Engineer: An arginine sits beside a patch of hydrophobic side chains in this largely helical site, on chorismate mutase from an unclassified Dysgonomonas. The target sequence, possibly a single domain, is: MIKRCNSLDEVRQNIDRIDEELVKLIAKRSLFVSQAAQFKNSVDDVTSLQRVDAVIDKVKVLSADLGLNPSITEKVYRTMINAFTEEELITFDTRYKAIKESYY

The starting minibinder, 69 residues long, is: MKTLFENFRDYFKNEGIKASESEIKKYFQELKKILSSAGFSEEDFKLLESLPSEELSELFSLFLIFKSQ

Structure prediction before any mutation:
């Protein structure tokens, strides 16, 4: 149930409370994503690649069930997934740059 | 010397990952976008092409598993 607010300040206070919970869930998701690296050799067929977009399809369905426009959730999830992917590839880039300096 | 795309496509073949040419191109464009966002320059892309296949395979496998999270 969503509380009816009586001021913009009250709206912002409720959003701030929700944002704290969102960041906690993002952090938790990030920890599980980091574990995926140990299974990187498990990608072996088209079914695995079809799962590349499977999360987007699932969260769009969930959004529709909850009365949220699925396109909002798709944009958020694509950005989040790309940010996690980028973060993990930055870790690879750090090791790569160290290797390059040893060759130069 | 193989291009970065040719290395990426060969990774699919060598690992037995079945995908159409259009699917492989789609994922390759996504990889390039993410690397550019991470600060990879044109010079960095050229240096990637000079890496041993083992190092490129690590990059590609990490991209694919994390992209499919």

Analyst: Every structure and binding change here is a computational prediction, not an observation. That arginine is the target's Arg29. The starting binder is our initial working design, and mutations always refer to the binder.

Engineer: Take Leu48→Val + Glu58→Ala + Ile65→Trp. Leu48 rests on target Tyr96, Glu58 meets Phe92 and pairs with Arg95, and Ile65 lies against Ala36, Lys40 and Val43. Does this reduce predicted affinity?

Analyst: Yes, predicted affinity falls, and no reliable complex emerges. Alanine cannot keep the salt bridge and tryptophan may crowd its site, but the effects are inseparable.

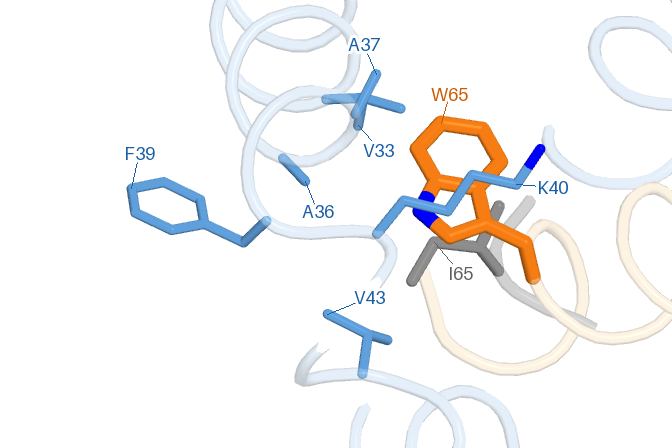
Ile65→Trp near target Ala36, Lys40 and Val43, with the old side chain gray, the new one orange and target residues blue. Here and below, any dashes link polar atoms that lie close in one sampled model; a bond that most other predictions lack is treated as absent in the text.

Engineer: In Ile17→Glu + Leu51→Gln, the first residue touches target Val43 and Asp44, the second Tyr96. Is this predicted to bind better or worse than the working design?

Analyst: Neither; the prediction is about the same. Both loop positions lose steady contact, while binder Tyr11 gains a hydrogen bond to target Asp45 and binder Glu15 approaches that like charge. The original contacts seem dispensable, or their loss is offset.

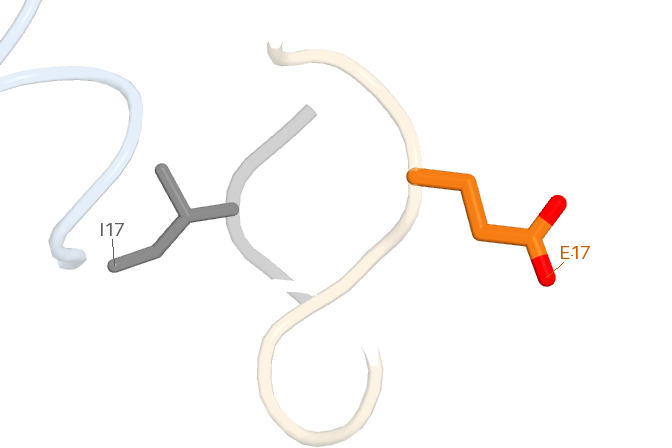
Ile17→Glu, with the old binder laid onto the new pose and no target residue close enough to draw.

Engineer: Lys26 pairs with target Asp53. Gln69 hydrogen-bonds to Arg29 and the Ile81 backbone, and touches Val33 and Phe84. With only Lys26→Arg + Gln69→Asp, would computed binding remain the same?

Analyst: No, it is predicted to decrease, with the pose uncertain. Arginine keeps the charge, but aspartate is shorter than glutamine and lacks its hydrogen-bond donor, which may matter.

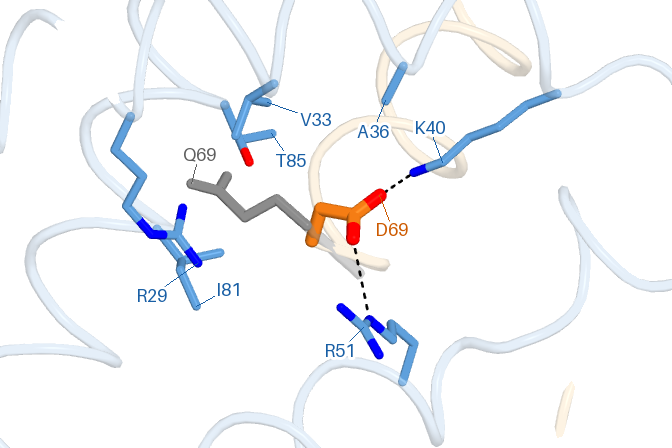
Gln69→Asp near target Arg29, Val33 and Ile81.

Engineer: Does Leu51→Ile + Leu64→Asn + Ile65→Asn reduce modelled affinity? Leu51 contacts target Tyr96, Leu64 grazes Leu49, and Ile65 covers Ala36, Lys40 and Val43.

Analyst: Yes, the model expects a reduction and finds no dependable pose. Two adjacent asparagines remove hydrophobic surface and may destabilize the binder's fourth helix.

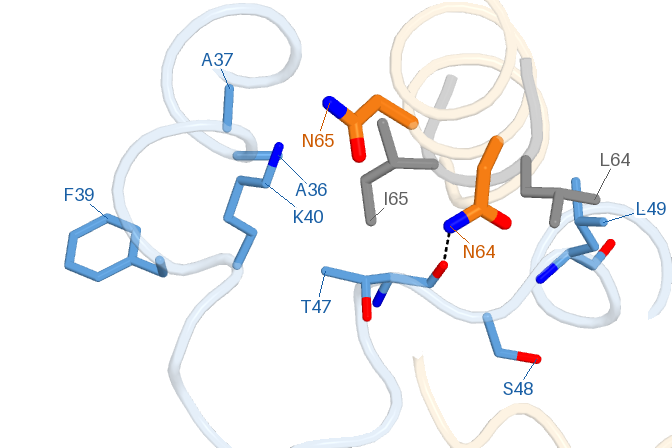
Ile65→Asn + Leu64→Asn near target Ala36, Lys40 and Leu49.

Engineer: Ser61 sits against target Lys40, and Ser68 against Val52. Is Ser61→Tyr + Ser68→Trp expected to bind better or worse?

Analyst: Worse, by prediction, and the binder's placement is unresolved. There may be too little room for one or both rings.

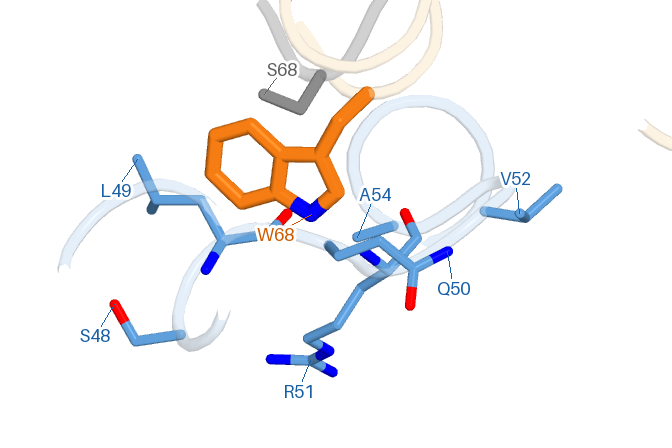
Ser68→Trp near target Leu49, Arg51 and Val52.

Engineer: Gly16 just brushes target Asp44, while Gln69 bridges Arg29 and the Ile81 backbone. Would predicted binding stay the same with Gly16→His + Gln69→Glu?

Analyst: No, computed binding decreases, without a trustworthy complex. Glutamate has glutamine's length but, like aspartate, cannot donate to a backbone carbonyl. Losing the loop's flexible glycine could also contribute.

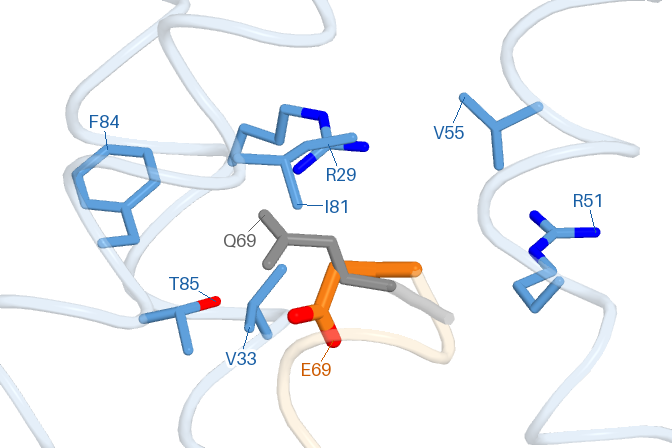
Gln69→Glu near target Arg29, Ile81 and Phe84.

Engineer: Consider Ile17→Pro + Ala19→Val + Glu58→Lys. Ile17 meets target Val43 and Asp44, Ala19 skims Leu49, and Glu58 contacts Phe92 and Arg95. Does computed affinity fall?

Analyst: Yes, the prediction is lower, with no settled pose. Lysine would put a positive charge by Arg95, and proline may distort the loop.

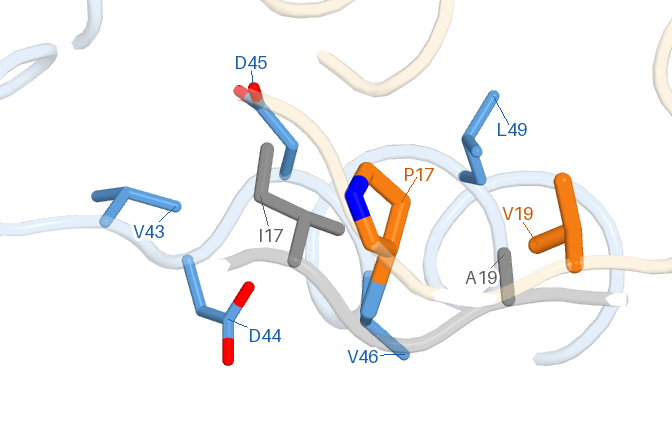
Ile17→Pro + Ala19→Val near target Val43, Asp44 and Leu49.

Engineer: Is Phe12→Val + Tyr27→Phe + Phe63→Leu predicted to bind better or worse? Phe12 and Tyr27 lean on target Leu49, with Tyr27 also bonding to its backbone and touching Val52. Phe63 grazes Thr85 and Leu89.

Analyst: Worse in the model, which cannot place it reliably. The hydrogen-bonding hydroxyl goes, but shrinking two phenylalanines might also loosen the binder's core.

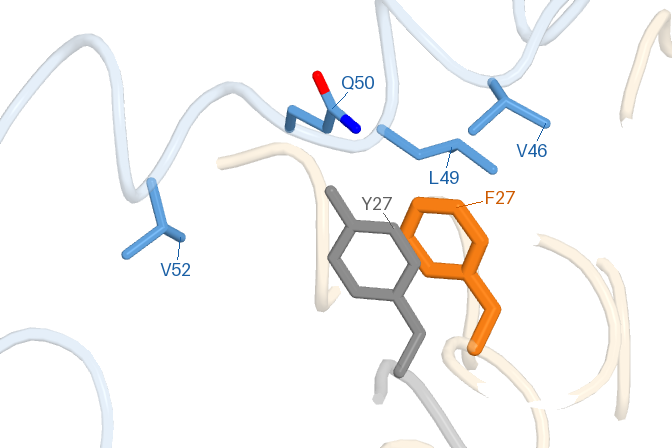
Tyr27→Phe near target Leu49 and Val52.

Engineer: Tyr27→Asn + Ile34→Tyr changes that same tyrosine and an isoleucine lying on target Thr85, Glu86 and Leu89. Would modelled binding remain the same?

Analyst: Yes, about the same is predicted, so the working design stays. Asn27 hardly reaches target Leu49, while Tyr34 keeps the isoleucine's partners and adds a hydrogen bond to Asn82. Gain and loss may cancel.

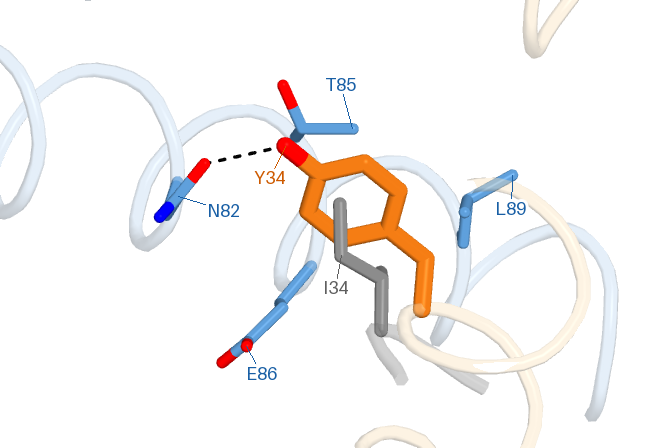
Ile34→Tyr near target Asn82, Thr85, Glu86 and Leu89.

Engineer: Does Glu58→Asp + Ile65→Asn + Phe66→Ala reduce predicted affinity? Glu58 pairs with target Arg95, Ile65 touches Ala36, Lys40 and Val43, and Phe66 spans Val33, Ala36, Ala37, Thr85 and Glu88.

Analyst: Yes, expected affinity drops, and the pose is in doubt. Removing two neighboring hydrophobic side chains together may leave too little packing.

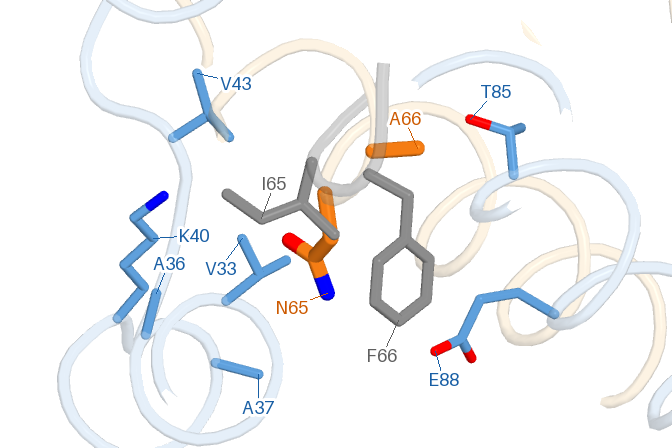
Phe66→Ala + Ile65→Asn near target Val33, Ala37, Lys40 and Thr85.

Engineer: In Glu55→Ile + Phe66→Ala + Lys67→Tyr, Phe66 has those same contacts. Glu55 only grazes target Phe92 and Ile99, as Lys67 does Val52, Ile81, Asn82 and Thr85. Is computed binding better or worse?

Analyst: Better, by prediction, and it becomes the working design. Ile55 now presses on target Phe92 and Ile99, Tyr67 on Val52, Ile81 and Thr85, and Ala66 retains Thr85 and Glu88. Replacing charges with side chains suited to hydrophobic patches probably helps, though no mutation is isolated. Ala66 is evidently tolerable in this company.

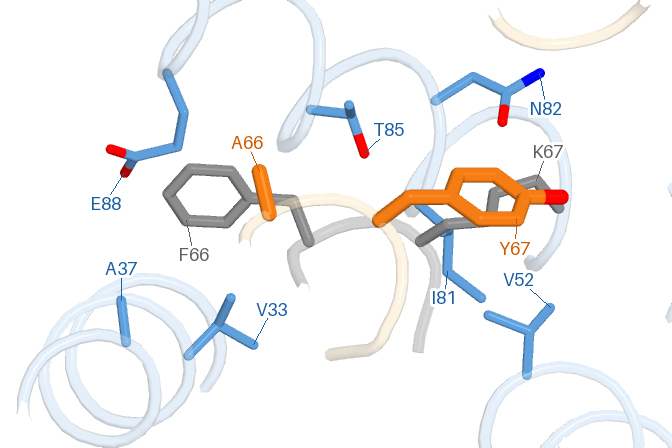
Phe66→Ala + Lys67→Tyr near target Val52, Ile81, Thr85 and Glu88.

Engineer: Ile17 now skims target Val43, and Phe40 rests on Tyr96. With only Ile17→Leu + Phe40→Tyr, would predicted binding remain the same?

Analyst: No, computed binding increases, and both mutations carry forward. Leu17 still only skims target Val43, whereas Tyr40 keeps Tyr96 and hydrogen-bonds to Asp93. The hydroxyl is a plausible cause, but contacts also shift elsewhere, with binder Ser68 and Gln69 gaining backbone hydrogen bonds.

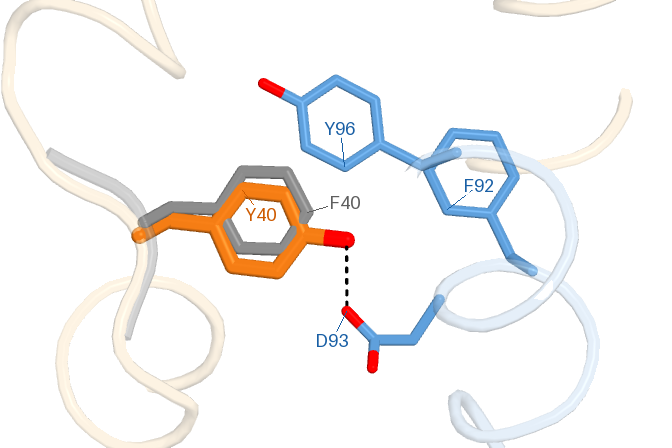
Phe40→Tyr near target Phe92, Asp93 and Tyr96.

Engineer: Glu15 has no steady partner, while binder Asp44 hydrogen-bonds to target Tyr96 and pairs with Lys100. Does Glu15→Tyr + Asp44→Met reduce modelled affinity?

Analyst: Yes, predicted affinity falls. Tyr15 finds no partner either, and Met44 scarcely reaches target Tyr96. Losing both of the carboxylate's polar interactions is the likely cost.

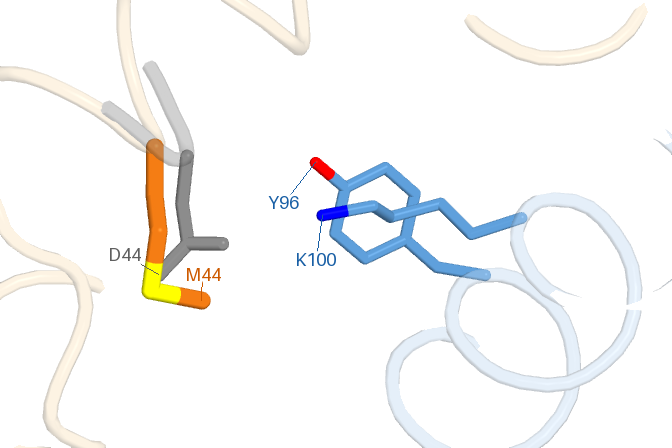
Asp44→Met near target Tyr96 and Lys100.

Engineer: Tyr40 engages target Asp93 and Tyr96, and Tyr67 covers Val52, Ile81 and Thr85. Is Tyr40→Phe + Tyr67→Lys expected to bind better or worse?

Analyst: Far worse in the prediction, with no credible pose. It removes the Asp93 hydrogen bond and returns a charge to a hydrophobic patch. At least one tyrosine seems important in this design.

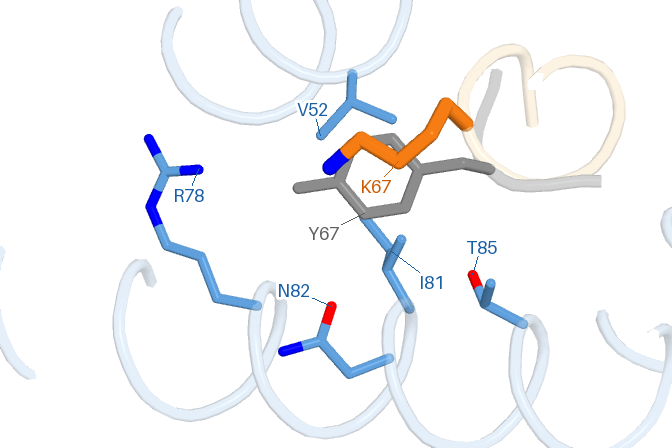
Tyr67→Lys near target Val52, Ile81 and Thr85.

Engineer: Would computed binding stay the same with Ile34→Met + Tyr40→Phe + Gln69→Ile? Ile34 touches target Asn82, Thr85 and Glu86, Tyr40 bonds to Asp93, and Gln69 bonds to Arg29, Arg51, Ile81 and Thr85.

Analyst: No, modelled binding drops sharply, and the pose is unreliable. Neither phenylalanine nor isoleucine can make side-chain hydrogen bonds, so two polar anchors probably weaken together. Methionine's share is unknown.

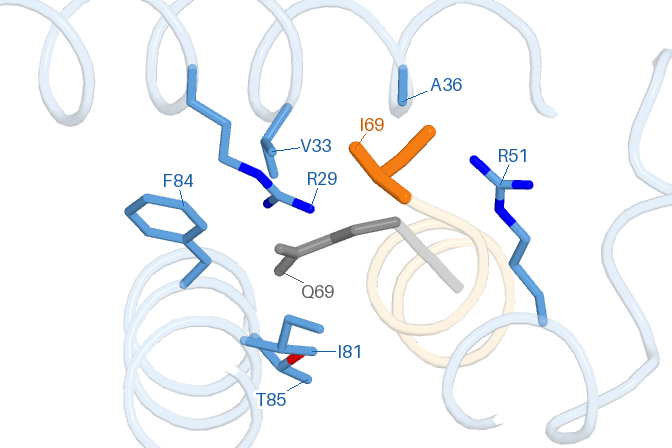
Gln69→Ile near target Arg29, Val33, Ile81 and Thr85.

Engineer: Tyr27 lies on target Leu49 and bonds to its backbone, and Glu58 pairs with Arg95. Does Tyr27→Leu + Glu58→Asp reduce expected affinity?

Analyst: No, it raises predicted affinity, making this the working design. Leu27 fits against target Ser48 and Leu49, Asp58 keeps the salt bridge, and binder Ile55 gains contact with Arg95. Closer packing may be responsible; the tyrosine's hydrogen bond is not essential here.

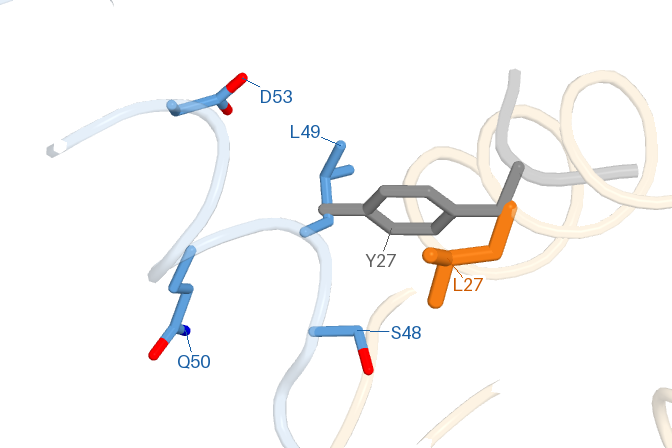
Tyr27→Leu near target Ser48 and Leu49.

Engineer: Asn7 makes no lasting contact, and Leu62 touches target Leu89. Is Asn7→Leu + Leu62→Thr predicted to bind better or worse?

Analyst: Neither; it is computed as about the same and is not kept. Leu7 remains without a partner, and Thr62 still meets target Leu89, so a smaller side chain seems sufficient.

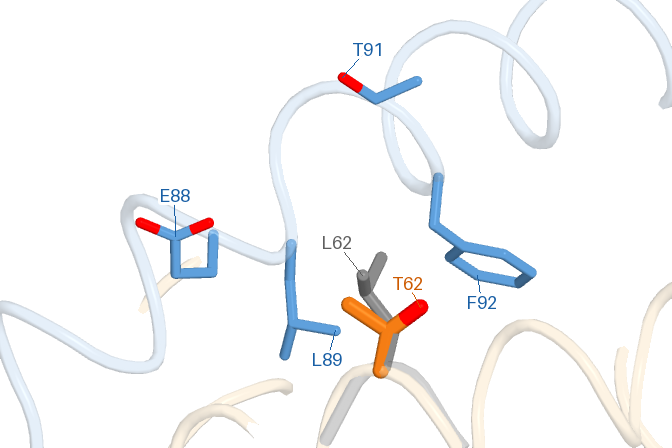
Leu62→Thr near target Glu88, Leu89 and Phe92.

Engineer: Glu43 hydrogen-bonds to target Tyr104, and Asp58 pairs with Arg95. With only Glu43→Leu + Asp58→Ile, would modelled binding remain the same?

Analyst: No, it is expected to decrease. Leu43 loses steady contact, Ile58 only brushes target Phe92 and Arg95, and binder Ile55 loses its packing on both. Hydrophobic side chains apparently cannot replace this pair of acids.

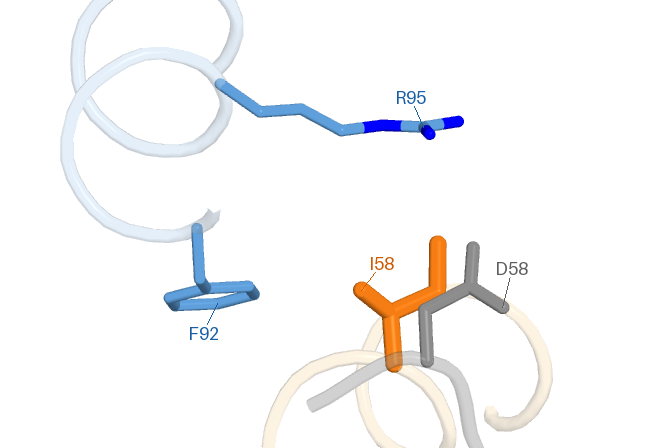
Asp58→Ile near target Phe92 and Arg95.

Engineer: Ala38 sits on target Glu86, and Leu48 on Phe92 and Tyr96. Does Ala38→Leu + Leu48→Ile reduce computed affinity?

Analyst: No, the prediction is about unchanged, so neither is kept. Leu38 still contacts target Glu86. Ile48 keeps Tyr96 but loses Phe92, which binder Tyr40 picks up, perhaps compensating.

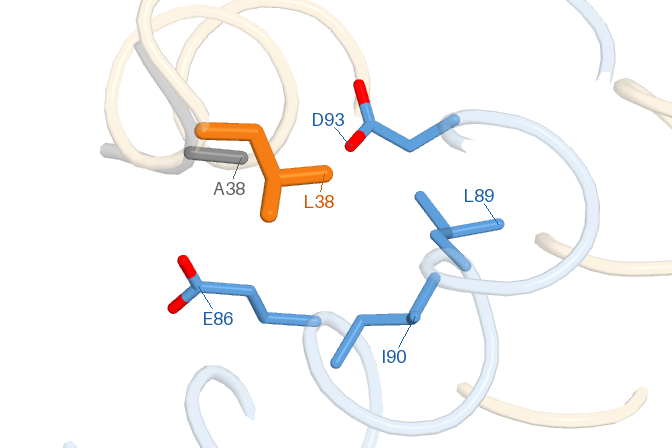
Ala38→Leu near target Glu86, Leu89 and Asp93.

Engineer: Which design is best overall?

Analyst: The one carrying Ile17→Leu + Tyr27→Leu + Phe40→Tyr + Glu55→Ile + Glu58→Asp + Phe66→Ala + Lys67→Tyr. It is predicted to bind far better than the start, with a confidently modelled interface. Its sequence is: MKTLFENFRDYFKNEGLKASESEIKKLFQELKKILSSAGYSEEDFKLLESLPSEILSDLFSLFLIAYSQ

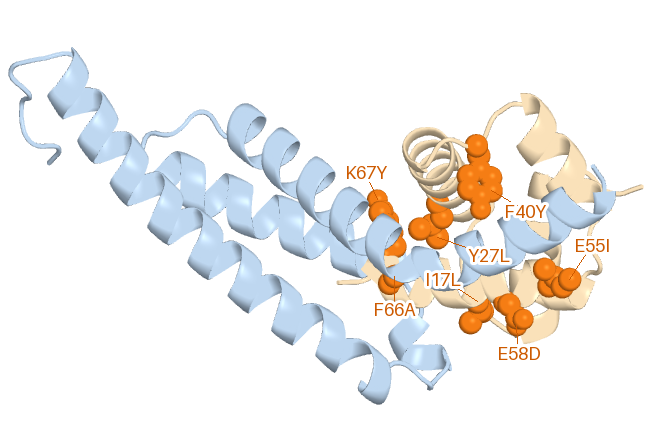
The final complex, with the target pale blue, the binder pale orange and side chains that differ from the start as orange spheres.

Engineer: What does this target want from a binder?

Analyst: The predictions favor hydrophobic packing bordered by matched polar groups. Binder Ile55, Leu48 and Leu59 cover target Phe92, while Leu47 and Leu48 cover Tyr96. Aromatic Tyr67 lies on target Val52, Ile81 and Thr85, beside a small Ala66. Binder Leu27 meets target Leu49, and Ile65 meets Ala37 and Lys40.

Among polar contacts, they favor binder Tyr40 donating to target Asp93, and acids at binder positions 43, 44 and 58 facing Tyr104, Lys100 and Arg95 respectively. Binder Gln69 offers a neutral amide to target Arg29 and the Ile81 backbone.

Designs that remove those acids, replace Gln69 or Ile65, or put large rings at both 61 and 68 are all predicted to bind worse, while binder positions 38 and 62 appear more tolerant. Because the mutations come in groups, each single-position preference remains an inference.